# Mutations in a minibinder against a bacterial threonine–tRNA ligase

The target is a bacterial threonine–tRNA ligase, possibly a single domain of it.

Target sequence: MVHRALFGSLERFFGILIEHYAGAFPLWLAPVQARVLPITEKQHEYARKVADELRARDIRVELDDRPESLGSRIKDARNERINYILVAGEREAEAGQIGVRNRREGELGAMSVAQLLEKMQSEVDNKVI

Starting binder sequence: HRLLTPEEMIREIEEARRDPKSRREFARILREVLRFRAEIRRRGRGAFSEEERYEPYARFYMRLLRVIEDYKERRRRQ

Folding the sequences together gives this model.
Amino acid sequence: MVHRALFGSLERFFGILIEHYAGAFPLWLAPVQARVLPITEKQHEYARKVADELRARDIRVELDDRPESLGSRIKDARNERINYILVAGEREAEAGQIGVRNRREGELGAMSVAQLLEKMQSEVDNKVI
Amino acid sequence: HRLLTPEEMIREIEEARRDPKSRREFARILREVLRFRAEIRRRGRGAFSEEERYEPYARFYMRLLRVIEDYKERRRRQ
């Protein structure tokens, strides 16, 4: 095995590979495709339910129920280049919906989890970056 | 086998993007890579020996290759 080939270090190899995507992985390859952010503690159970529903449909999703402000948590998700930021407020929880922000398209408003799933699946199938 | 360049690895990953199993495996490995890099930043590189940094990356690399090889074998049968 010629481990001394043109690339000297696997650490550098992975740095270059990750930088190729500029930290903004396309949805189909993204380690974390969506992050669910309950606005207050009142929506924690609902946000968990949404995350579980997405996960059951093979979406790689995280729940961010930290006590930090919504704005701070949105900023963190944007800095991490998360593809979909999902906000669960009181109105959304009562309506069975979720507020959707897409990294490329911006705010898309509230929609059902089923509508979101259809959009995300179409994006994966059509290989949108 | 010789080591792939980052560009060659990216091409192999992209060629397998239509395969749901390959997509999940690549994403899982990349998540672990990102977690490991974040741990190095959090503790500082001086907290790790060269072997402690190299060995996990060697395992990540080999796992990526295995996903690619498994994909190509499945594709050959179709």

All structures and binding outcomes described here are computed, not measured.

## Design 1: Ile13→Phe

Ile13→Phe makes predicted binding much weaker than that of the starting binder, the initial baseline. The isoleucine, in the binder's first helix, rests against target Trp28 and Leu29. With phenylalanine, no reliable complex emerges. Both side chains are hydrophobic, so the likely problem is shape: a broad, rigid ring may not fit here.

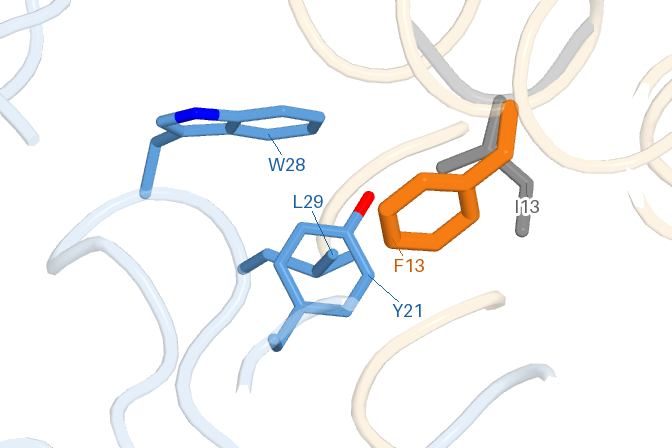
Ile13→Phe overlaid on the baseline pose near target Tyr21, Trp28 and Leu29, with the old side chain gray, the new one orange and target residues blue. Each close-up shows one of several predicted models, with close polar atoms joined by dashes; the discussion ignores those that don't recur across predictions.

## Design 2: Met9→Lys/Arg23→Lys/Ala27→Tyr/Tyr61→Phe

With Met9→Lys/Arg23→Lys/Ala27→Tyr/Tyr61→Phe, predicted binding is far weaker, and the binder's placement becomes uncertain. In the baseline, Met9 contacts target Phe13 and Leu17, Arg23 meets target Trp28 and Val124, Ala27 lies against target Arg60, and Tyr61 covers target Leu10, Phe13 and Phe14. Charge at position 9 or bulk at position 27 could be disruptive, but this design cannot separate the four effects.

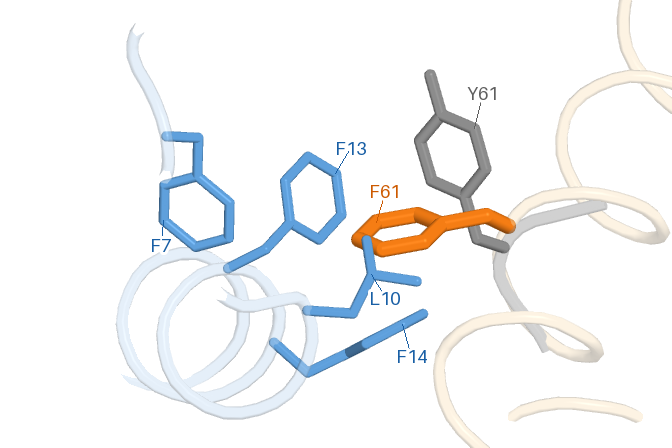
Tyr61→Phe overlaid on the baseline pose beside target Phe7, Leu10, Phe13 and Phe14.

## Design 3: Arg23→Phe

Arg23→Phe, in the second helix, weakens predicted binding. The ring reaches target Trp28 and Val124, as the arginine does. Elsewhere, however, binder Ile13 loses target Leu29, binder Leu30 loses target Phe25, and binder Arg31 comes close to the like-charged target Arg60. The stiffer side chain may preserve its own contacts at the expense of the surrounding fit.

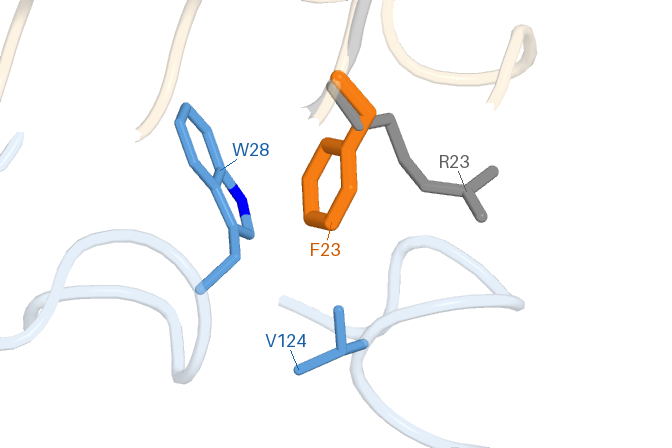
Arg23→Phe beside target Trp28 and Val124, with the old binder overlaid on the new pose.

## Design 4: Tyr57→Phe

Predicted binding is stronger with Tyr57→Phe, and this design becomes the baseline. Both rings sit in the third helix and contact target Leu10, Glu11 and Phe14. Binder Glu51 gains a salt bridge to target Arg4, while binder Tyr54 shifts from target Leu10 to Arg4. Removing the hydroxyl plausibly avoids burying a polar group against a largely hydrophobic patch.

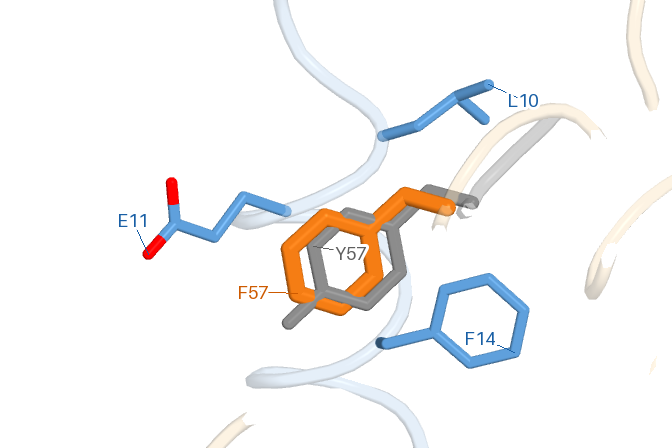
Tyr57→Phe with target Leu10, Glu11 and Phe14.

## Design 5: Leu4→Glu/Arg17→Leu/Arg37→Glu/Phe60→Arg

Leu4→Glu/Arg17→Leu/Arg37→Glu/Phe60→Arg gives much weaker predicted binding and no dependable pose. In the baseline, Leu4 grazes target Phe13, Arg37 rests on target Ile18, and Phe60 lies against target Phe14. Arg17, in a loop, contacts target Trp28 and Lys127 despite sharing the lysine's charge. Any benefit from removing that repulsion is outweighed, though the cost cannot be assigned to one mutation.

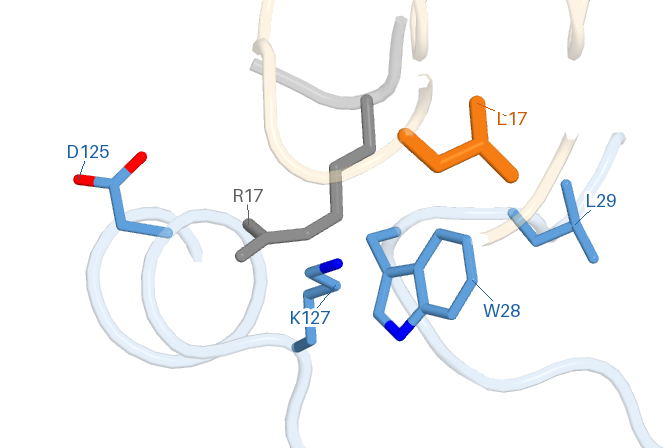
Arg17→Leu with target Trp28, Leu29, Asp125 and Lys127.

## Design 6: Pro6→Leu/Glu14→Asn/Phe26→Trp/Glu50→Asp

For Pro6→Leu/Glu14→Asn/Phe26→Trp/Glu50→Asp, predicted binding is far weaker, with no trustworthy complex. Baseline Pro6 fits against target Phe13 and Ile16, and Glu14 contacts target Trp28 and hydrogen-bonds to target Tyr21. Phe26 only brushes target Leu29, and Glu50 has no stable partner. Replacing the proline could disturb the first helix, and the larger tryptophan could crowd its neighbors, but neither effect is isolated.

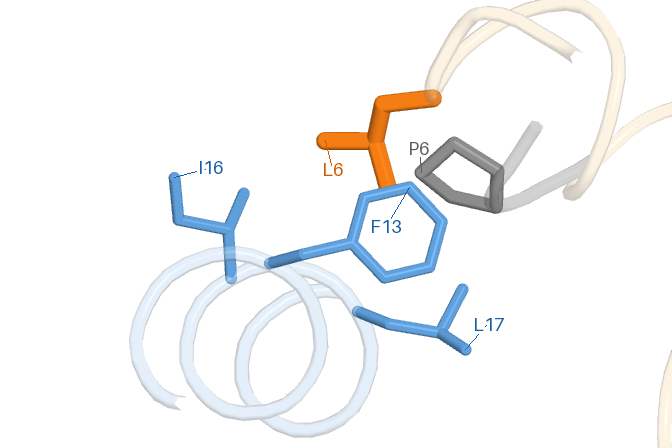
Pro6→Leu with target Phe13, Ile16 and Leu17.

## Design 7: Ile13→Met/Asp70→Glu

Ile13→Met/Asp70→Glu strengthens predicted binding, and both mutations enter the baseline. Met13 keeps the contact with target Leu29 but gives up Trp28, while position 70 has no steady target contact before or after. Binder Arg17 gains hydrogen bonds to the backbone of target Val124 and Asp125, and binder Glu14 loses its bond to target Tyr21. Flexible methionine may adapt where phenylalanine cannot, although a contribution from Glu70 remains possible.

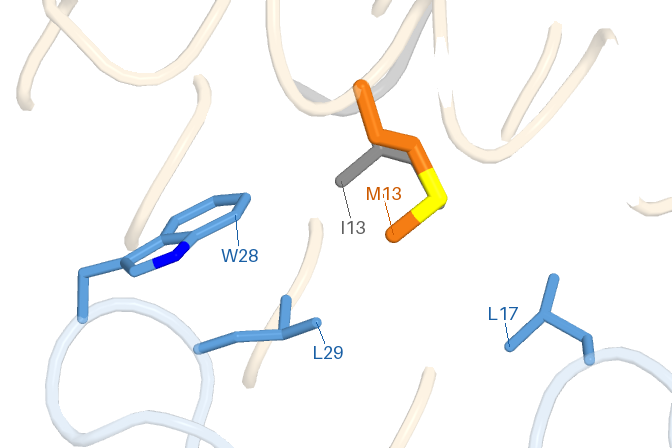
Ile13→Met with target Leu17, Trp28 and Leu29.

## Design 8: Arg18→Lys

Arg18→Lys leaves predicted binding essentially unchanged, and the baseline stays as it is. The loop arginine has no persistent target contact, and the lysine only grazes target Asp125. Keeping the same charge at the edge of the interface appears to matter little.

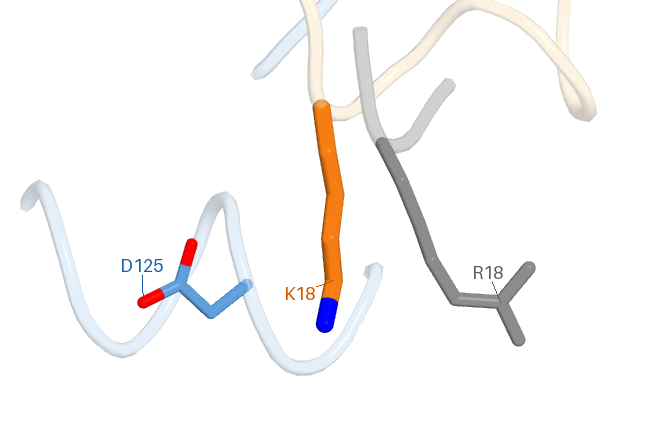
Arg18→Lys near target Asp125.

## Design 9: Met9→Lys

Predicted binding is much weaker with Met9→Lys alone. The methionine lies against target Phe13 and Leu17, whereas the lysine variant finds no convincing pose. The two side chains are similar in length, but lysine ends in a charge that these hydrophobic partners cannot offset. This mutation could by itself account for the outcome of Design 2.

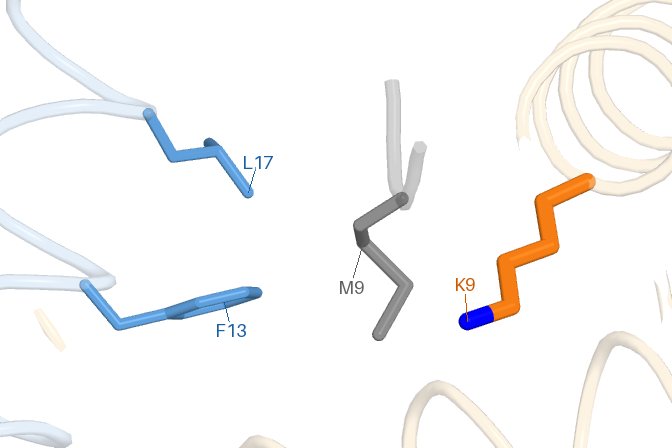
Met9→Lys overlaid on the baseline pose beside target Phe13 and Leu17.

## Design 10: Leu30→Ala/Glu51→Lys/Phe57→Leu/Phe60→Asn

Leu30→Ala/Glu51→Lys/Phe57→Leu/Phe60→Asn sharply weakens predicted binding and leaves the binding mode unresolved. Baseline Leu30 contacts target Phe25, Leu29 and Pro31, and Glu51 pairs with target Arg4. Phe57 and Phe60 both meet target Phe14. The mutations shrink three hydrophobic side chains and reverse the charge in a salt bridge, so several losses may add up.

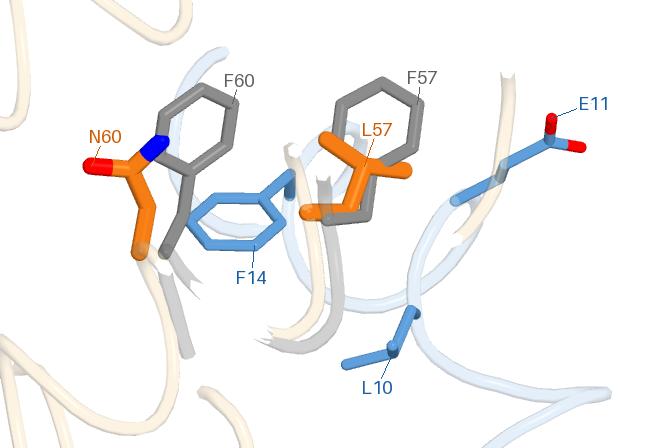
Phe57→Leu and Phe60→Asn with target Leu10, Glu11 and Phe14.

## Design 11: Arg17→Trp/Tyr61→His

Arg17→Trp/Tyr61→His yields weaker predicted binding. Trp17 contacts target Trp28, Asp125 and Lys127 but lacks the arginine's hydrogen bonds to the target backbone. His61 keeps the tyrosine's partners, target Leu10, Phe13 and Phe14, with a smaller, more polar ring. Either change could be responsible. Elsewhere, binder Glu14 regains target Tyr21 and binder Phe26 settles against target Leu29, while binder Leu34 loses target Phe25.

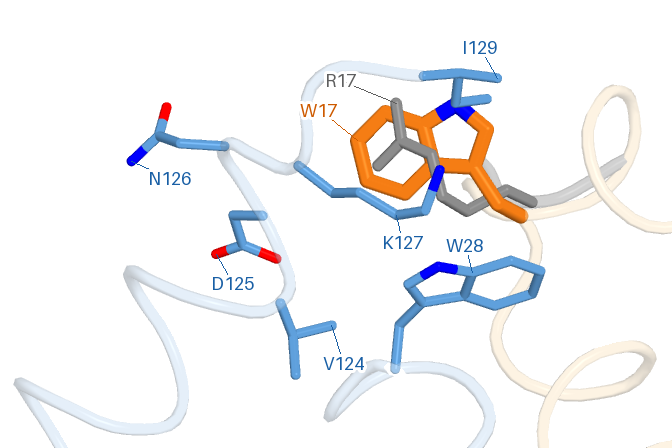
Arg17→Trp with target Trp28, Val124, Asp125 and Lys127.

## Design 12: Leu3→Met/Arg18→Lys/Pro20→Arg/Phe60→Arg

With Leu3→Met/Arg18→Lys/Pro20→Arg/Phe60→Arg, predicted binding is stronger, and all four mutations join the baseline. Position 3 exchanges target Leu6 for Leu10, and Lys18 again just brushes target Asp125. Arg20 forms a salt bridge with target Asp58 where the proline has no steady contact, and binder Glu50 gains one with target Arg4.

Binder Arg60 retains the phenylalanine's contact with target Phe14, plausibly because arginine can lie along an aromatic ring. Its presence here suggests that it is not the sole cause of the loss in Design 5. The new charge pairs are a reasonable explanation for the gain, but no single mutation can be credited.

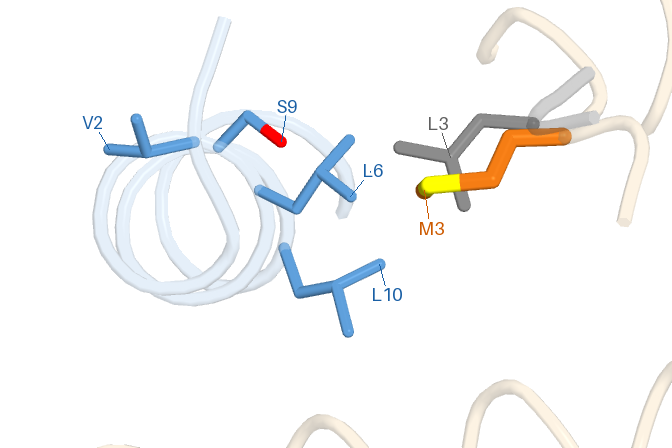
Leu3→Met with target Val2, Leu6, Ser9 and Leu10.

## Design 13: Glu15→Ala

Glu15→Ala results in weaker predicted binding. Neither side chain makes a steady target contact from this position in the first helix. The salt bridge between binder Glu50 and target Arg4 disappears, but local contacts do not explain why.

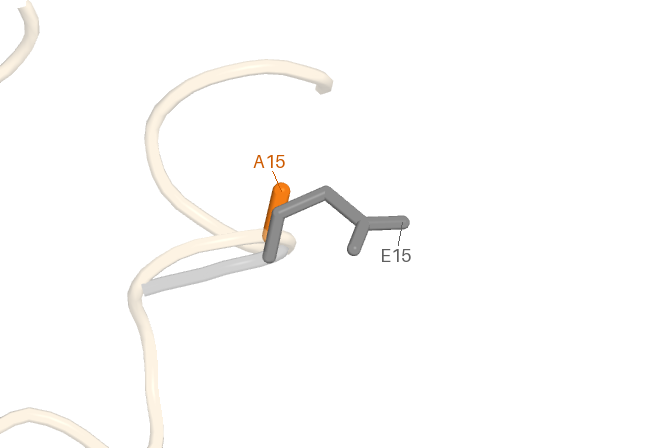
Glu15→Ala, with no target residue near enough to be shown.

## Design 14: Arg20→Glu/Arg31→Ile

Predicted binding is far weaker for Arg20→Glu/Arg31→Ile. Glu20 places a negative charge beside target Asp58, turning a salt bridge into a repulsion. Ile31 still meets target Pro31 but cannot replace the arginine's salt bridge to target Glu62. Binder Arg17, Ala27 and Glu50 also lose their links to target Asp125, Arg60 and Arg4, respectively. This acidic region appears to favor positive partners, though the two mutations are not separated.

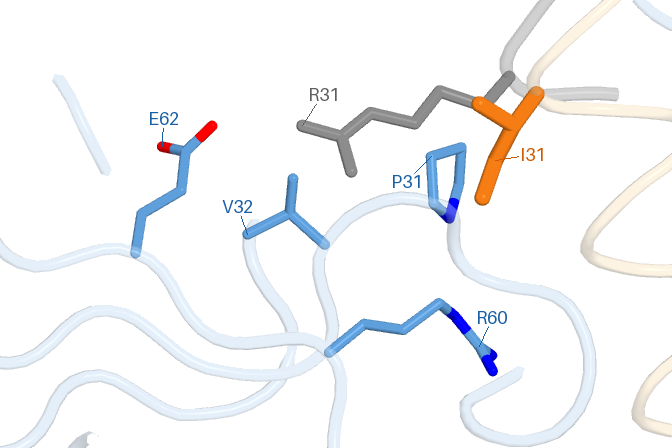
Arg31→Ile with target Pro31, Val32, Arg60 and Glu62.

## Design 15: Glu7→Phe/Met9→Tyr/Arg23→Ile/Leu34→Val

Glu7→Phe/Met9→Tyr/Arg23→Ile/Leu34→Val makes predicted binding much weaker, and no reliable pose remains. Baseline Glu7 only skims target Ile16, but the other positions are well engaged: Met9 with target Phe13 and Leu17, Arg23 with target Trp28 and Val124, and Leu34 with target Ile18 and Phe25. Tyrosine may crowd its site, while the shorter isoleucine and valine may fall short of their partners. Their individual effects are unknown.

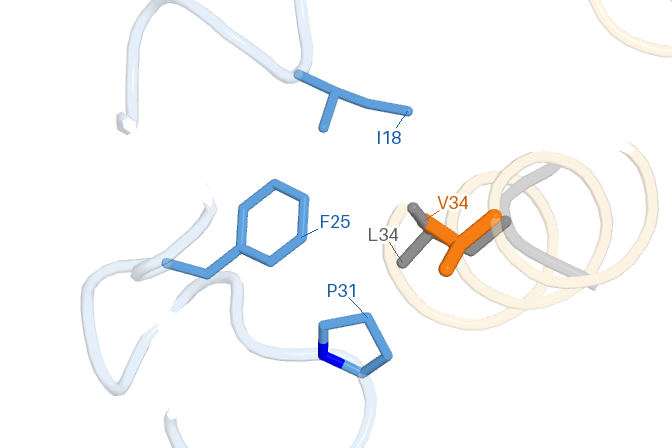
Leu34→Val with target Ile18, Phe25 and Pro31.

## Design 16: Glu55→Ala

Glu55→Ala weakens predicted binding. This position in the third helix has no stable target contact with either side chain, so the interface offers no explanation. An effect on the binder's own fold or overall charge is possible.

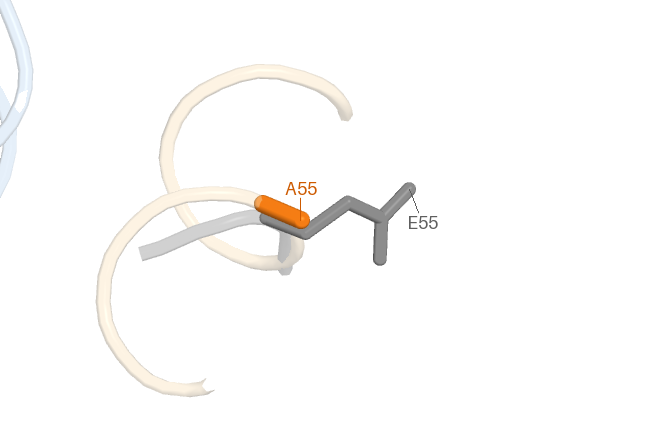
Glu55→Ala, with no target residue close enough to appear.

## Final design

Design 12 is the best overall, with a confidently modelled interface and much stronger predicted binding than the starting binder. It carries Leu3→Met/Ile13→Met/Arg18→Lys/Pro20→Arg/Tyr57→Phe/Phe60→Arg/Asp70→Glu.

Final binder sequence: HRMLTPEEMIREMEEARKDRKSRREFARILREVLRFRAEIRRRGRGAFSEEERYEPFARRYMRLLRVIEEYKERRRRQ

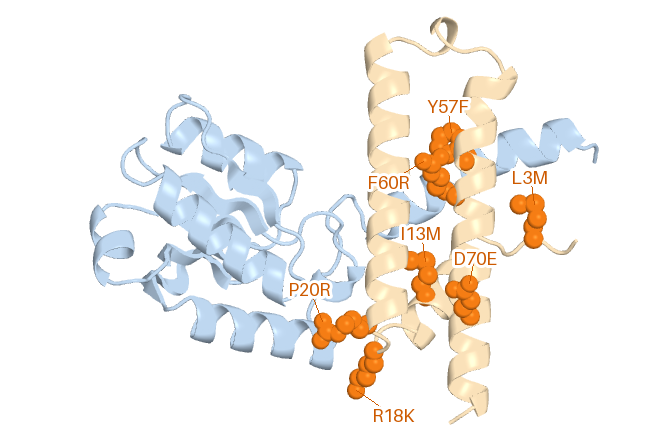
The final complex, with the target pale blue, the binder pale orange and side chains that differ from the start as orange spheres.

## What the predictions favor against this target

The predictions favor a hydrophobic center that covers target Leu10, Phe13, Phe14, Leu17, Ile18 and Leu29. The binder supplies aliphatic side chains at positions 9, 13, 30 and 34 and aromatic rings at 57 and 61. The clearest preferences come from single mutations: methionine over lysine at 9, isoleucine over phenylalanine at 13, and phenylalanine over tyrosine at 57. Methionine also suits position 13, and arginine is accepted at 60.

Around this center, the favored design uses arginine at 17 to reach the backbone of target Val124 and Asp125, and at 23 to meet target Trp28. Further arginines pair with target Asp58 (from 20 and 24), Glu62 (from 31) and Glu11 (from 45 and 53), while binder Glu50 pairs with target Arg4. Most of these interactions are not tested individually.

The predictions argue against charge at position 9, phenylalanine at 13 or 23, and the loss of positive partners for target Asp58 and Glu62. They also favor keeping binder Glu15 and Glu55, even though neither steadily touches the target.